The target was an Smr domain-containing protein from Clostridia, and the stretch modelled here may be only one domain of it. The binder was a nanobody, a single antibody domain that reaches its target through three loops, CDR1, CDR2 and CDR3. Numbering runs straight along each chain, not by an antibody scheme.

Target sequence: MNAGIWELDLHGKNVLQAKQEVDAALKKADSSVYRLRIIHGFHGGTGIRSMLQEEYSYGREPKVKRIQGGVNPGITELVLRDY
Starting nanobody: QVQLAESGGGLVQPGGSLRLSCSASGGAVITSPMGWYRQAPGKQRELVASIGNIVDDTTNYADSVKGRFTISRDNVEKRVYLEMNNLKPEDTAVYYCNAKYRGEDYWGQGTQVTVSS

Predicted structure:
């Protein structure tokens, strides 16, 4: 059902670790992966969410077509392919 | 819904080999940390091997299986494998696939491995 979606659970990771894992996922994802779903939480701060907005919005990473919120504020989605 | 299903167990002679397979369906569970556990009669379930998430392929093994067992992941087929070589009678157990997905542990039904003459 969700064949084109990869999930990364980055709960409890610091911002540097989170960026490293997201970048590694982007490097590893082939054309069959259309969305990278990041589970980061929002308790105690929004460091990972803020980093995702800063690093992957507005074409700053060419593989990411846009960034959007997930089903709750602790989830962010990186859209890799648009329909 | 997440489903894990093990296969490849059976009866084998000491020194033999088996390859266990775990199919991981539902959600994006294949991208999560996964592992193999085993439980022999009268004993607690113990970790045999683990592999990190889709981008961190760090593997860990119980001391009793190091050098004999290998865990691997196939993202395309949505499977995790346990290659078991040089099997010993003390490896006899039910082997369970595990995934740590969205803060929850998921388990398969188990597959029996019996190492006996």

All three loops of the starting design met the target in its model. In CDR1, the binder's Ala28 rested against Trp6 and Glu7 of the target, while the side chain of Thr31 touched Trp6 and hydrogen-bonded to the backbone of Glu7. In CDR2, Asn53 hydrogen-bonded to the target's Glu21, Ile54 lay on Trp6 and made a backbone hydrogen bond to Lys28, and Val55 nestled among Leu8, Glu21, Ala24 and Ala25. In CDR3, Tyr101 packed on Glu7 and hydrogen-bonded to it. Its neighbour Arg102 formed a salt bridge with the same Glu7 and leaned on Ile39, with the like-charged Arg37 of the target close by.

Each verdict on binding below is a prediction drawn from a model of the interface; the structures are computed too, and nothing was measured. Every candidate was compared with the parent, meaning the best design so far, and replaced it only if it ranked better.

## Candidate 1: Tyr101 to Leu

The mutation changed Tyr101, in the binder's CDR3, to Leu. This candidate ranked worse, and the parent stayed as it was. Tyr101 had packed on the target's Glu7 and hydrogen-bonded to it. The model did not place the Leu101 version reliably, so its new contacts cannot be read. A likely reason for the predicted loss is polarity: leucine has no side-chain group able to hydrogen-bond with a charged glutamate.

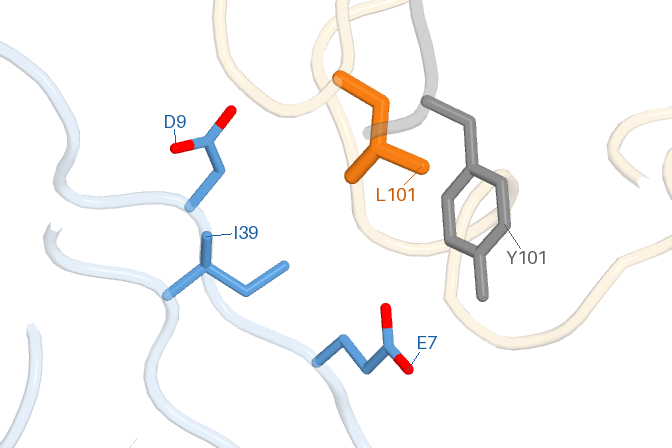
Close-up of Tyr101 to Leu, with the old side chain in gray, the new one in orange, and the target's Glu7, Asp9 and Ile39 in blue. Dashes in these pictures mark polar contacts in a single prediction; some don't hold up in repeat predictions, and the text doesn't count them.

## Candidate 2: Val55 to Lys

Here Val55, in CDR2, became Lys. The candidate was predicted to bind worse, so the parent was kept. Val55 had sat against the target's Leu8, Glu21, Ala24 and Ala25, a mostly nonpolar patch with one acidic residue at hand. No trustworthy placement came back for Lys55. Lysine might have paired with Glu21, but it is much larger than valine, and the likeliest problem is that its bulk did not suit this close contact.

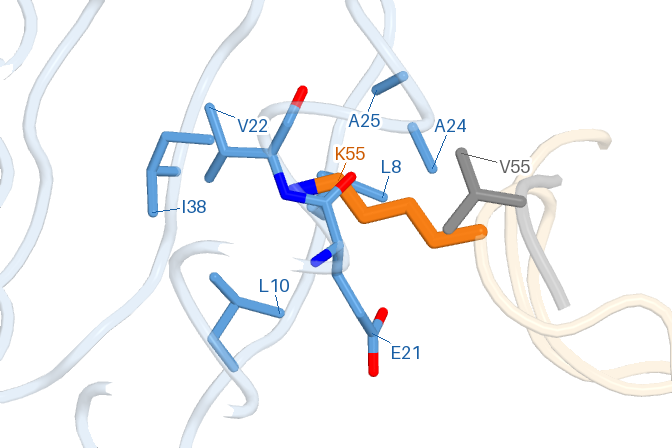
Close-up of Val55 to Lys, laid onto the earlier design's pose, with the target's Leu8, Glu21, Ala24 and Ala25 among the residues drawn.

## Candidate 3: Gly103 to Asn

Gly103, in CDR3, was changed to Asn. The candidate ranked about level with the parent, which was not replaced. Gly103 had made only marginal contact with the target's Asp9, and Asn103 settled into no lasting contact of its own. With little touching the target before or after, a nearly unchanged prediction is unsurprising.

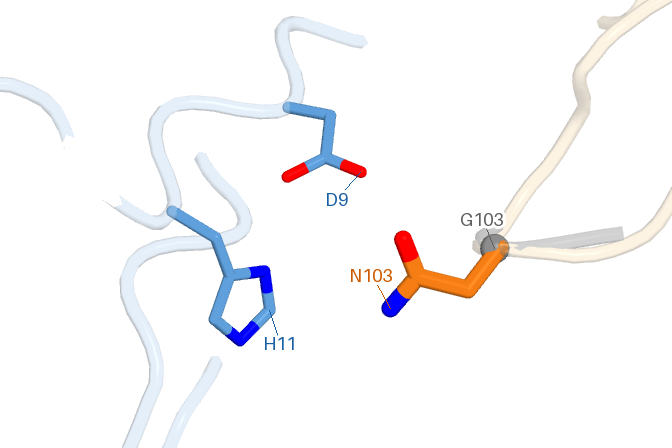
Close-up of Gly103 to Asn in CDR3, with the target's Asp9 and His11 drawn.

## Candidate 4: Arg102 to Lys

This mutation replaced Arg102, in CDR3, with Lys. The modelled interface deteriorated, and the parent was retained. Arg102 had bridged to the target's Glu7 and packed on Ile39, despite the nearby positive charge of Arg37. The position of Lys102 could not be modelled with confidence. Lysine keeps the positive charge, so charge alone does not seem to be enough here; arginine's larger head group may matter as well.

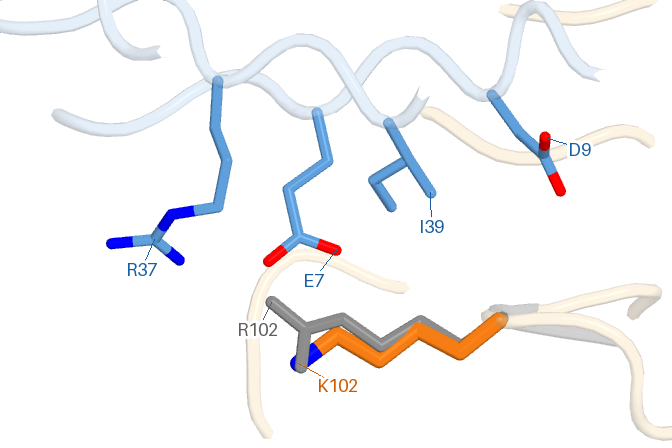
Close-up of Arg102 to Lys, with the target's Glu7, Asp9, Arg37 and Ile39 drawn.

## Candidate 5: Asp56 to Leu with Tyr101 to Arg

Two mutations came together: Asp56 to Leu in CDR2 and Tyr101 to Arg in CDR3. The pair ranked better and became the new parent. Asp56 had held no stable contact with the target, whereas Leu56 packed on Glu21. At 101, tyrosine's hydrogen bond to Glu7 gave way to a salt bridge from arginine. Opposite charges would plausibly favor that exchange, but the predicted gain belongs to the pair, and this candidate cannot say how much each mutation gave.

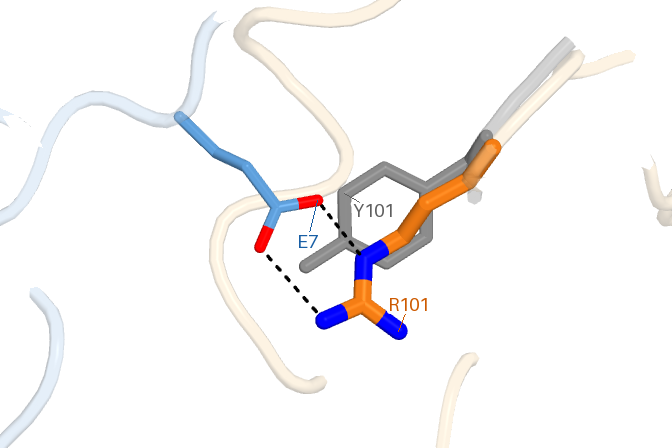
Close-up of Tyr101 to Arg, with the target's Glu7 drawn.

## Candidate 6: Ile54 to Met

In the new parent, Ile54 of CDR2 was changed to Met. The result was a large predicted loss, and the parent carried on unchanged. Ile54 had lain against the target's Trp6, while its backbone hydrogen-bonded to Lys28. Met54 could not be placed dependably. Both side chains are nonpolar, so greasiness alone does not account for the drop; methionine's longer, more flexible chain may simply fit less well against Trp6.

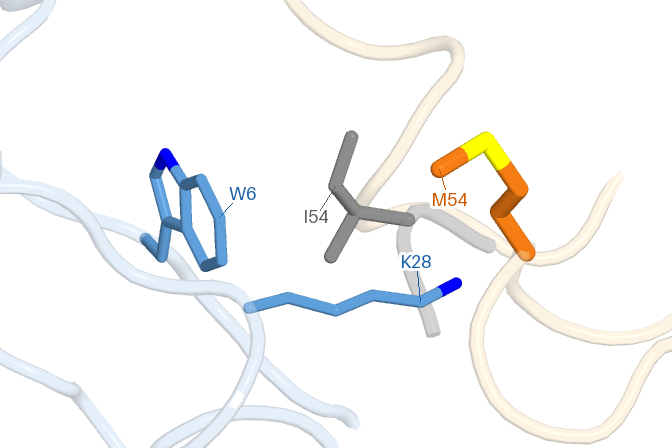
Close-up of Ile54 to Met, with the target's Trp6 and Lys28 drawn.

## Candidate 7: Gly27 to Glu

Gly27, in CDR1, became Glu. The prediction hardly moved, and the parent was not replaced. Gly27 had only grazed the target's Asn2. Glu27 did much more: it packed on Asn2 and Ile5 and formed a salt bridge with Arg37, while the binder's Arg102 gained contact with Ile39. The contacts do not explain why these additions brought no predicted gain. They are a reminder that a longer list of contacts need not mean a better ranking.

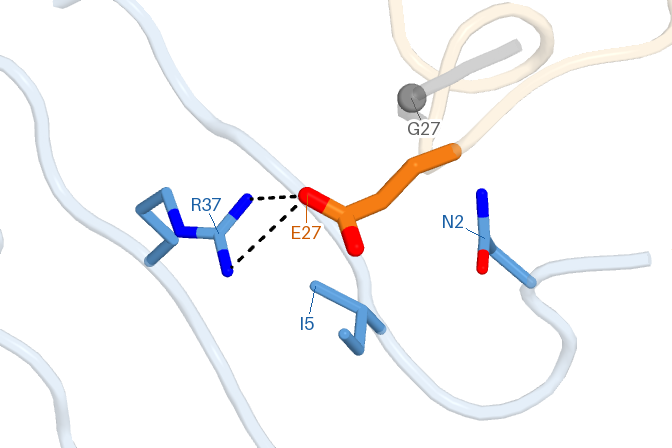
Close-up of Gly27 to Glu, with the target's Asn2, Ile5 and Arg37 drawn.

## Candidate 8: Arg102 to Lys, in the newer parent

The swap of Arg102 for Lys came up again, now beside Arg101 and Leu56. This time it was predicted to bind far worse, and the parent stood. Arg102 still held its salt bridge with the target's Glu7, close to the like-charged Arg37. Once more, no reliable pose was found for Lys102. The charge was again preserved, which fits the earlier inference that this spot depends on arginine's larger head group and not just its positive charge.

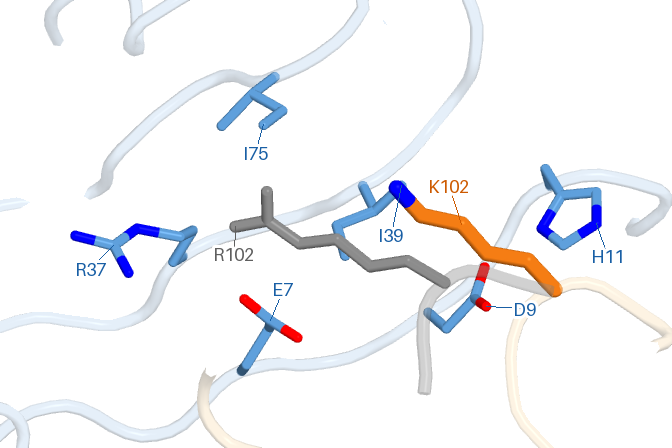
Close-up of Arg102 to Lys in the newer parent, with the target's Glu7, Arg37, Ile39 and Ile75 among the residues drawn.

## Candidate 9: Gly27 to Asp

Gly27 was changed once more, this time to Asp. The candidate ranked better and was carried forward as the parent. Where glycine had merely brushed the target's Asn2, Asp27 made a salt bridge with Arg37, though it also came near the like-charged Glu7. Attraction between opposite charges probably helped. Yet Glu27 had made the same bridge without a predicted gain, so the bridge alone does not explain why the shorter acid did better.

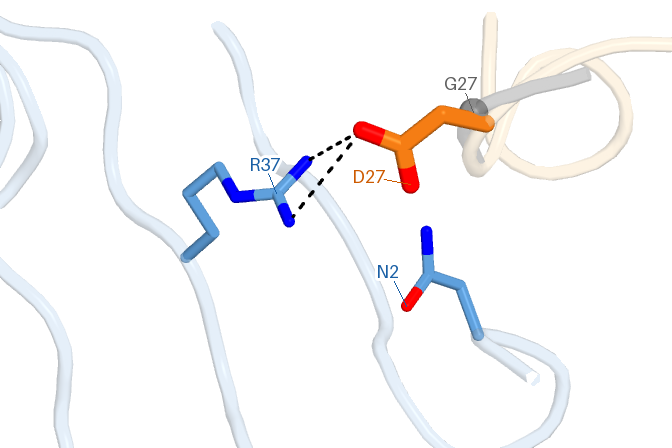
Close-up of Gly27 to Asp, with the target's Asn2 and Arg37 drawn.

## Candidate 10: Arg102 to Ser

Arg102 was replaced by Ser. The modelled interface deteriorated sharply, so the parent was kept. Before the change, Arg102 had packed on the target's Glu7 and formed a salt bridge with it, still near Arg37. The model gave no dependable position for Ser102. Serine is small and uncharged, so it could neither make that salt bridge nor fill the same space, which probably accounts for the drop.

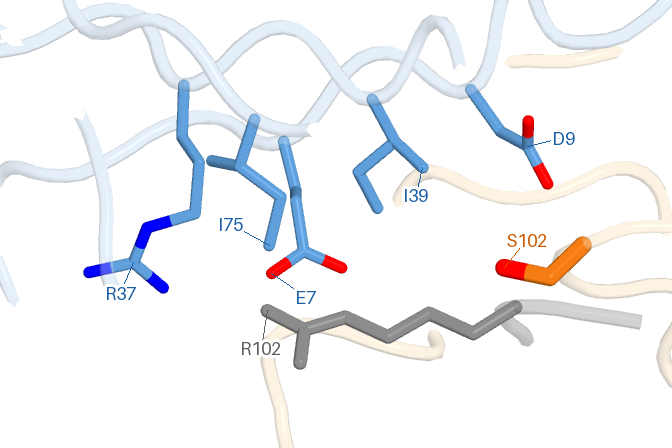
Close-up of Arg102 to Ser, with the target's Glu7, Arg37, Ile39 and Ile75 among the residues drawn.

## Candidate 11: Arg102 to Tyr

The same arginine was next changed to Tyr. This candidate, too, ranked far worse, and the parent was left in place. The contacts at stake were again the packing and salt bridge with the target's Glu7. Tyr102 had no confidently modelled position. Tyrosine is large and can hydrogen-bond, but it carries no positive charge to set against Glu7. Taken with the lysine results, this suggests that position 102 needs both the charge and arginine's particular shape.

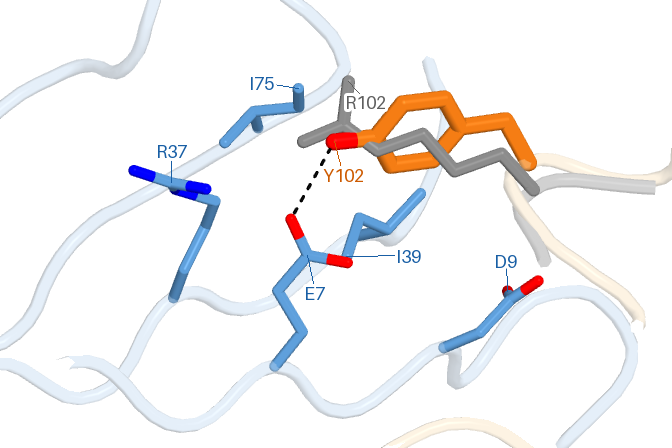
Close-up of Arg102 to Tyr, with the target's Glu7, Asp9, Arg37 and Ile39 among the residues drawn.

## Candidate 12: Val55 to Met

Val55 was changed to Met. A large predicted loss followed, and the parent did not change. Val55 had been packing on the target's Leu8, Ala24 and Ala25. Where Met55 would sit could not be settled. Methionine is nonpolar, like the valine it replaced, so polarity is an unlikely culprit. Its greater size is the more plausible one, and that would fit the earlier lysine result as well.

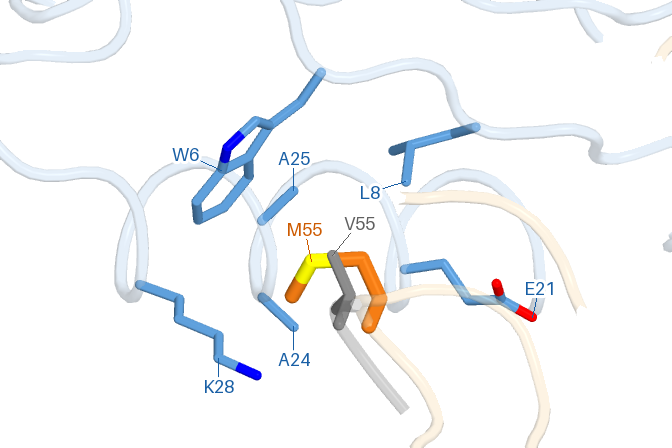
Close-up of Val55 to Met, with the target's Leu8, Ala24, Ala25 and Lys28 among the residues drawn.

## Candidate 13: Ile54 to Leu with Arg101 to Lys

Two mutations arrived together, Ile54 to Leu in CDR2 and Arg101 to Lys in CDR3. The pair was predicted to bind far worse, and the parent was retained. Ile54 had covered the target's Trp6 and made its backbone hydrogen bond to Lys28; Arg101 had bridged to Glu7, with Arg37 nearby. Neither new residue was placed with confidence. Both swaps were mild, keeping greasiness at 54 and positive charge at 101, so the contacts do not show which one did the damage.

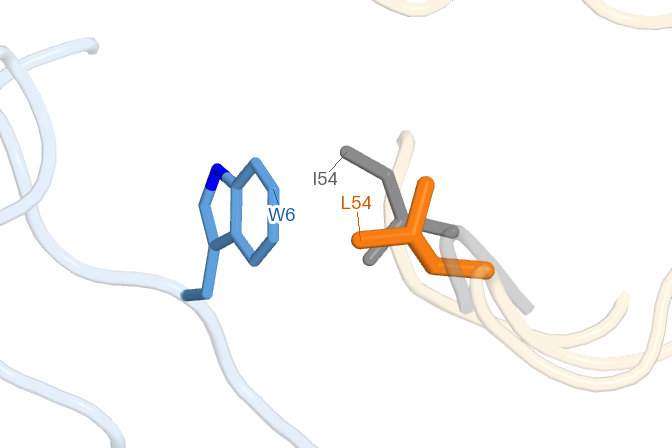
Close-up of Ile54 to Leu, with the target's Trp6 drawn.

## Candidate 14: Asp27 to Gly with Thr31 to Asn

In CDR1, Asp27 went back to Gly and Thr31 became Asn. Together they ranked far worse, and the parent remained. Asp27 had supplied the salt bridge with the target's Arg37, while Thr31 had packed on Trp6 and hydrogen-bonded through its side chain to the backbone of Glu7. Neither replacement had a reliable pose. Losing the charge at 27 probably hurt, but an earlier parent had carried Gly27 with its interface intact, which hints that Asn31 mattered too. The two effects were not separated.

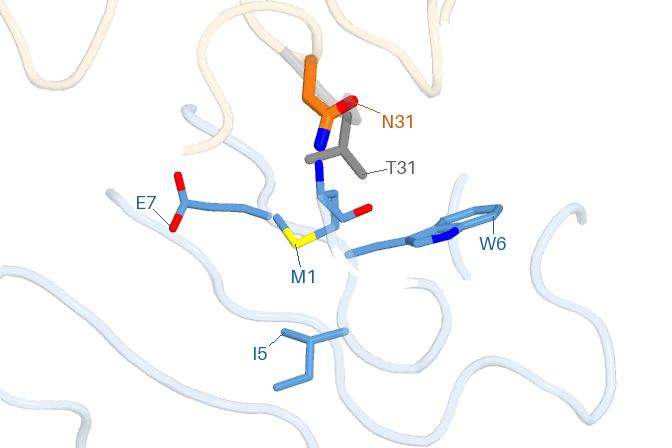
Close-up of Thr31 to Asn, with the target's Met1, Ile5, Trp6 and Glu7 drawn.

## Candidate 15: Val55 to Gly

Val55 was changed to Gly, which has no side chain beyond a hydrogen. The candidate ranked far better and became the parent. Val55's packing on the target's Leu8, Ala24 and Ala25 shrank to faint contact with Ala24, Ala25 and Lys28, and Ile54 lost its backbone hydrogen bond to Lys28. In return, Ala28 packed on Glu7, and Asn53 packed on Leu8 and hydrogen-bonded through its side chain to the backbone of Asp9. Perhaps the smaller residue let its neighbours settle closer, an idea that also fits the losses with bulkier Lys and Met.

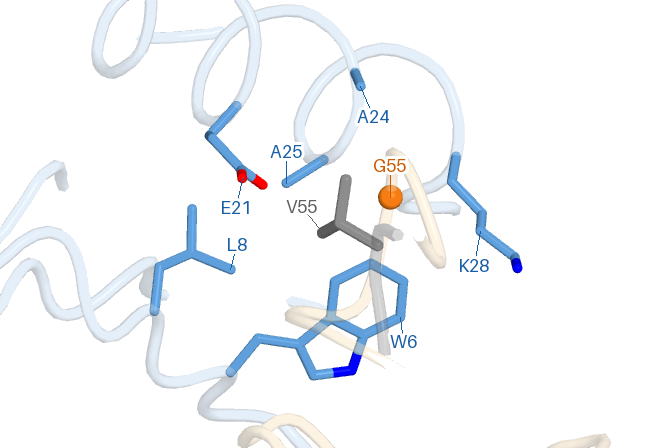
Close-up of Val55 to Gly, with the target's Leu8, Ala24, Ala25 and Lys28 among the residues drawn.

## Candidate 16: Leu56 to Arg

Leu56, in CDR2, was changed to Arg. The predicted loss was large, and the parent was kept. Leu56 had packed on the target's Gln20, Glu21 and Ala24. Arg56 could not be positioned with any certainty. An arginine might have been expected to pair with Glu21, but the prediction gave no sign of a benefit; the likelier story is that a large charged chain was a poor substitute for leucine's compact nonpolar packing.

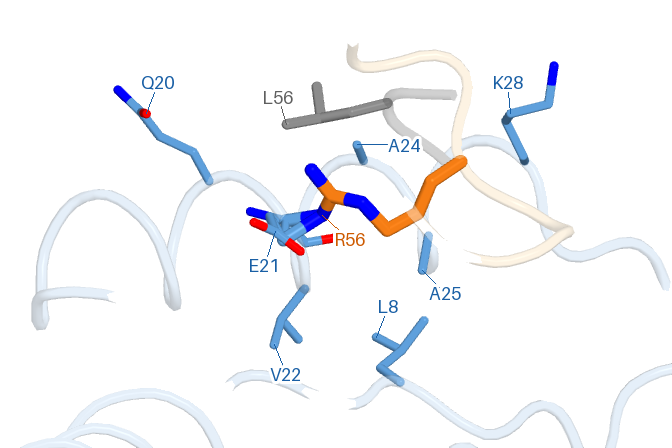
Close-up of Leu56 to Arg, with the target's Gln20, Glu21, Ala24 and Lys28 among the residues drawn.

## The design that came out on top

The best design overall was the parent formed by Val55 to Gly. It differed from the start by four mutations: Gly27 to Asp, Val55 to Gly, Asp56 to Leu and Tyr101 to Arg. It ranked far better than the starting design, though its modelled interface earned only moderate confidence.

Final nanobody: QVQLAESGGGLVQPGGSLRLSCSASGDAVITSPMGWYRQAPGKQRELVASIGNIGLDTTNYADSVKGRFTISRDNVEKRVYLEMNNLKPEDTAVYYCNAKRRGEDYWGQGTQVTVSS

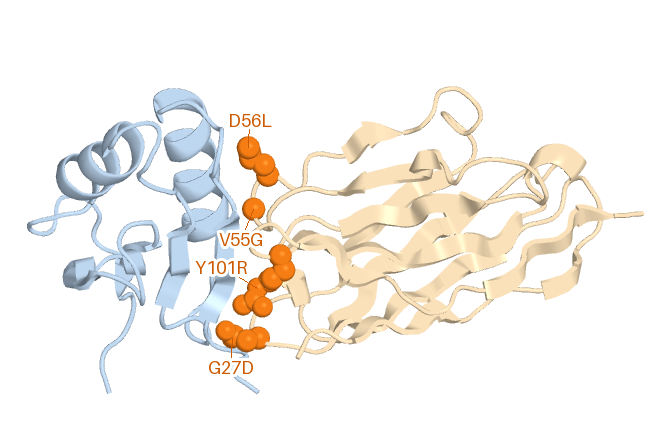
The whole final complex, with the target in pale blue, the binder in pale orange, and the side chains that differ from the start shown as orange spheres.

## What this target wants from a binder

The predictions favor a binder that answers the target's charges with opposite ones and keeps its middle loop slim. Glu7 of the target is the centre of the site. In the final model both Arg101 and Arg102 bridge to it, even with Arg37 close by. Position 102 gave the clearest message: Lys, Ser and Tyr all ranked worse there, so arginine is favored, not merely a positive charge. Support for Arg101 is softer, since it arrived with Leu56 and its swap to Lys was tried only alongside another mutation. Leu in place of the original Tyr101 did rank worse.

Arg37 of the target invites an acid from CDR1. Asp27 was favored over both Gly and Glu, although the contacts do not fully say why. Thr31 is worth keeping for its contacts with Trp6 and the backbone of Glu7, with the caution that it was never tested alone.

In CDR2, position 55 favors the smallest residue: Gly ranked far above Val, while Lys and Met fell below it. Ile54 suits Trp6, and Met was a poor stand-in; Leu remains unresolved because it was tested only in a pair. Position 56 favors a nonpolar Leu over Arg beside Gln20, Glu21 and Ala24. Gly103 seems to matter little, at least when changed to Asn.

What the predictions advise against, then, is bulk at 55, a charged Arg at 56, and any of the tested replacements for Arg102. Whether the final design truly binds is still unknown.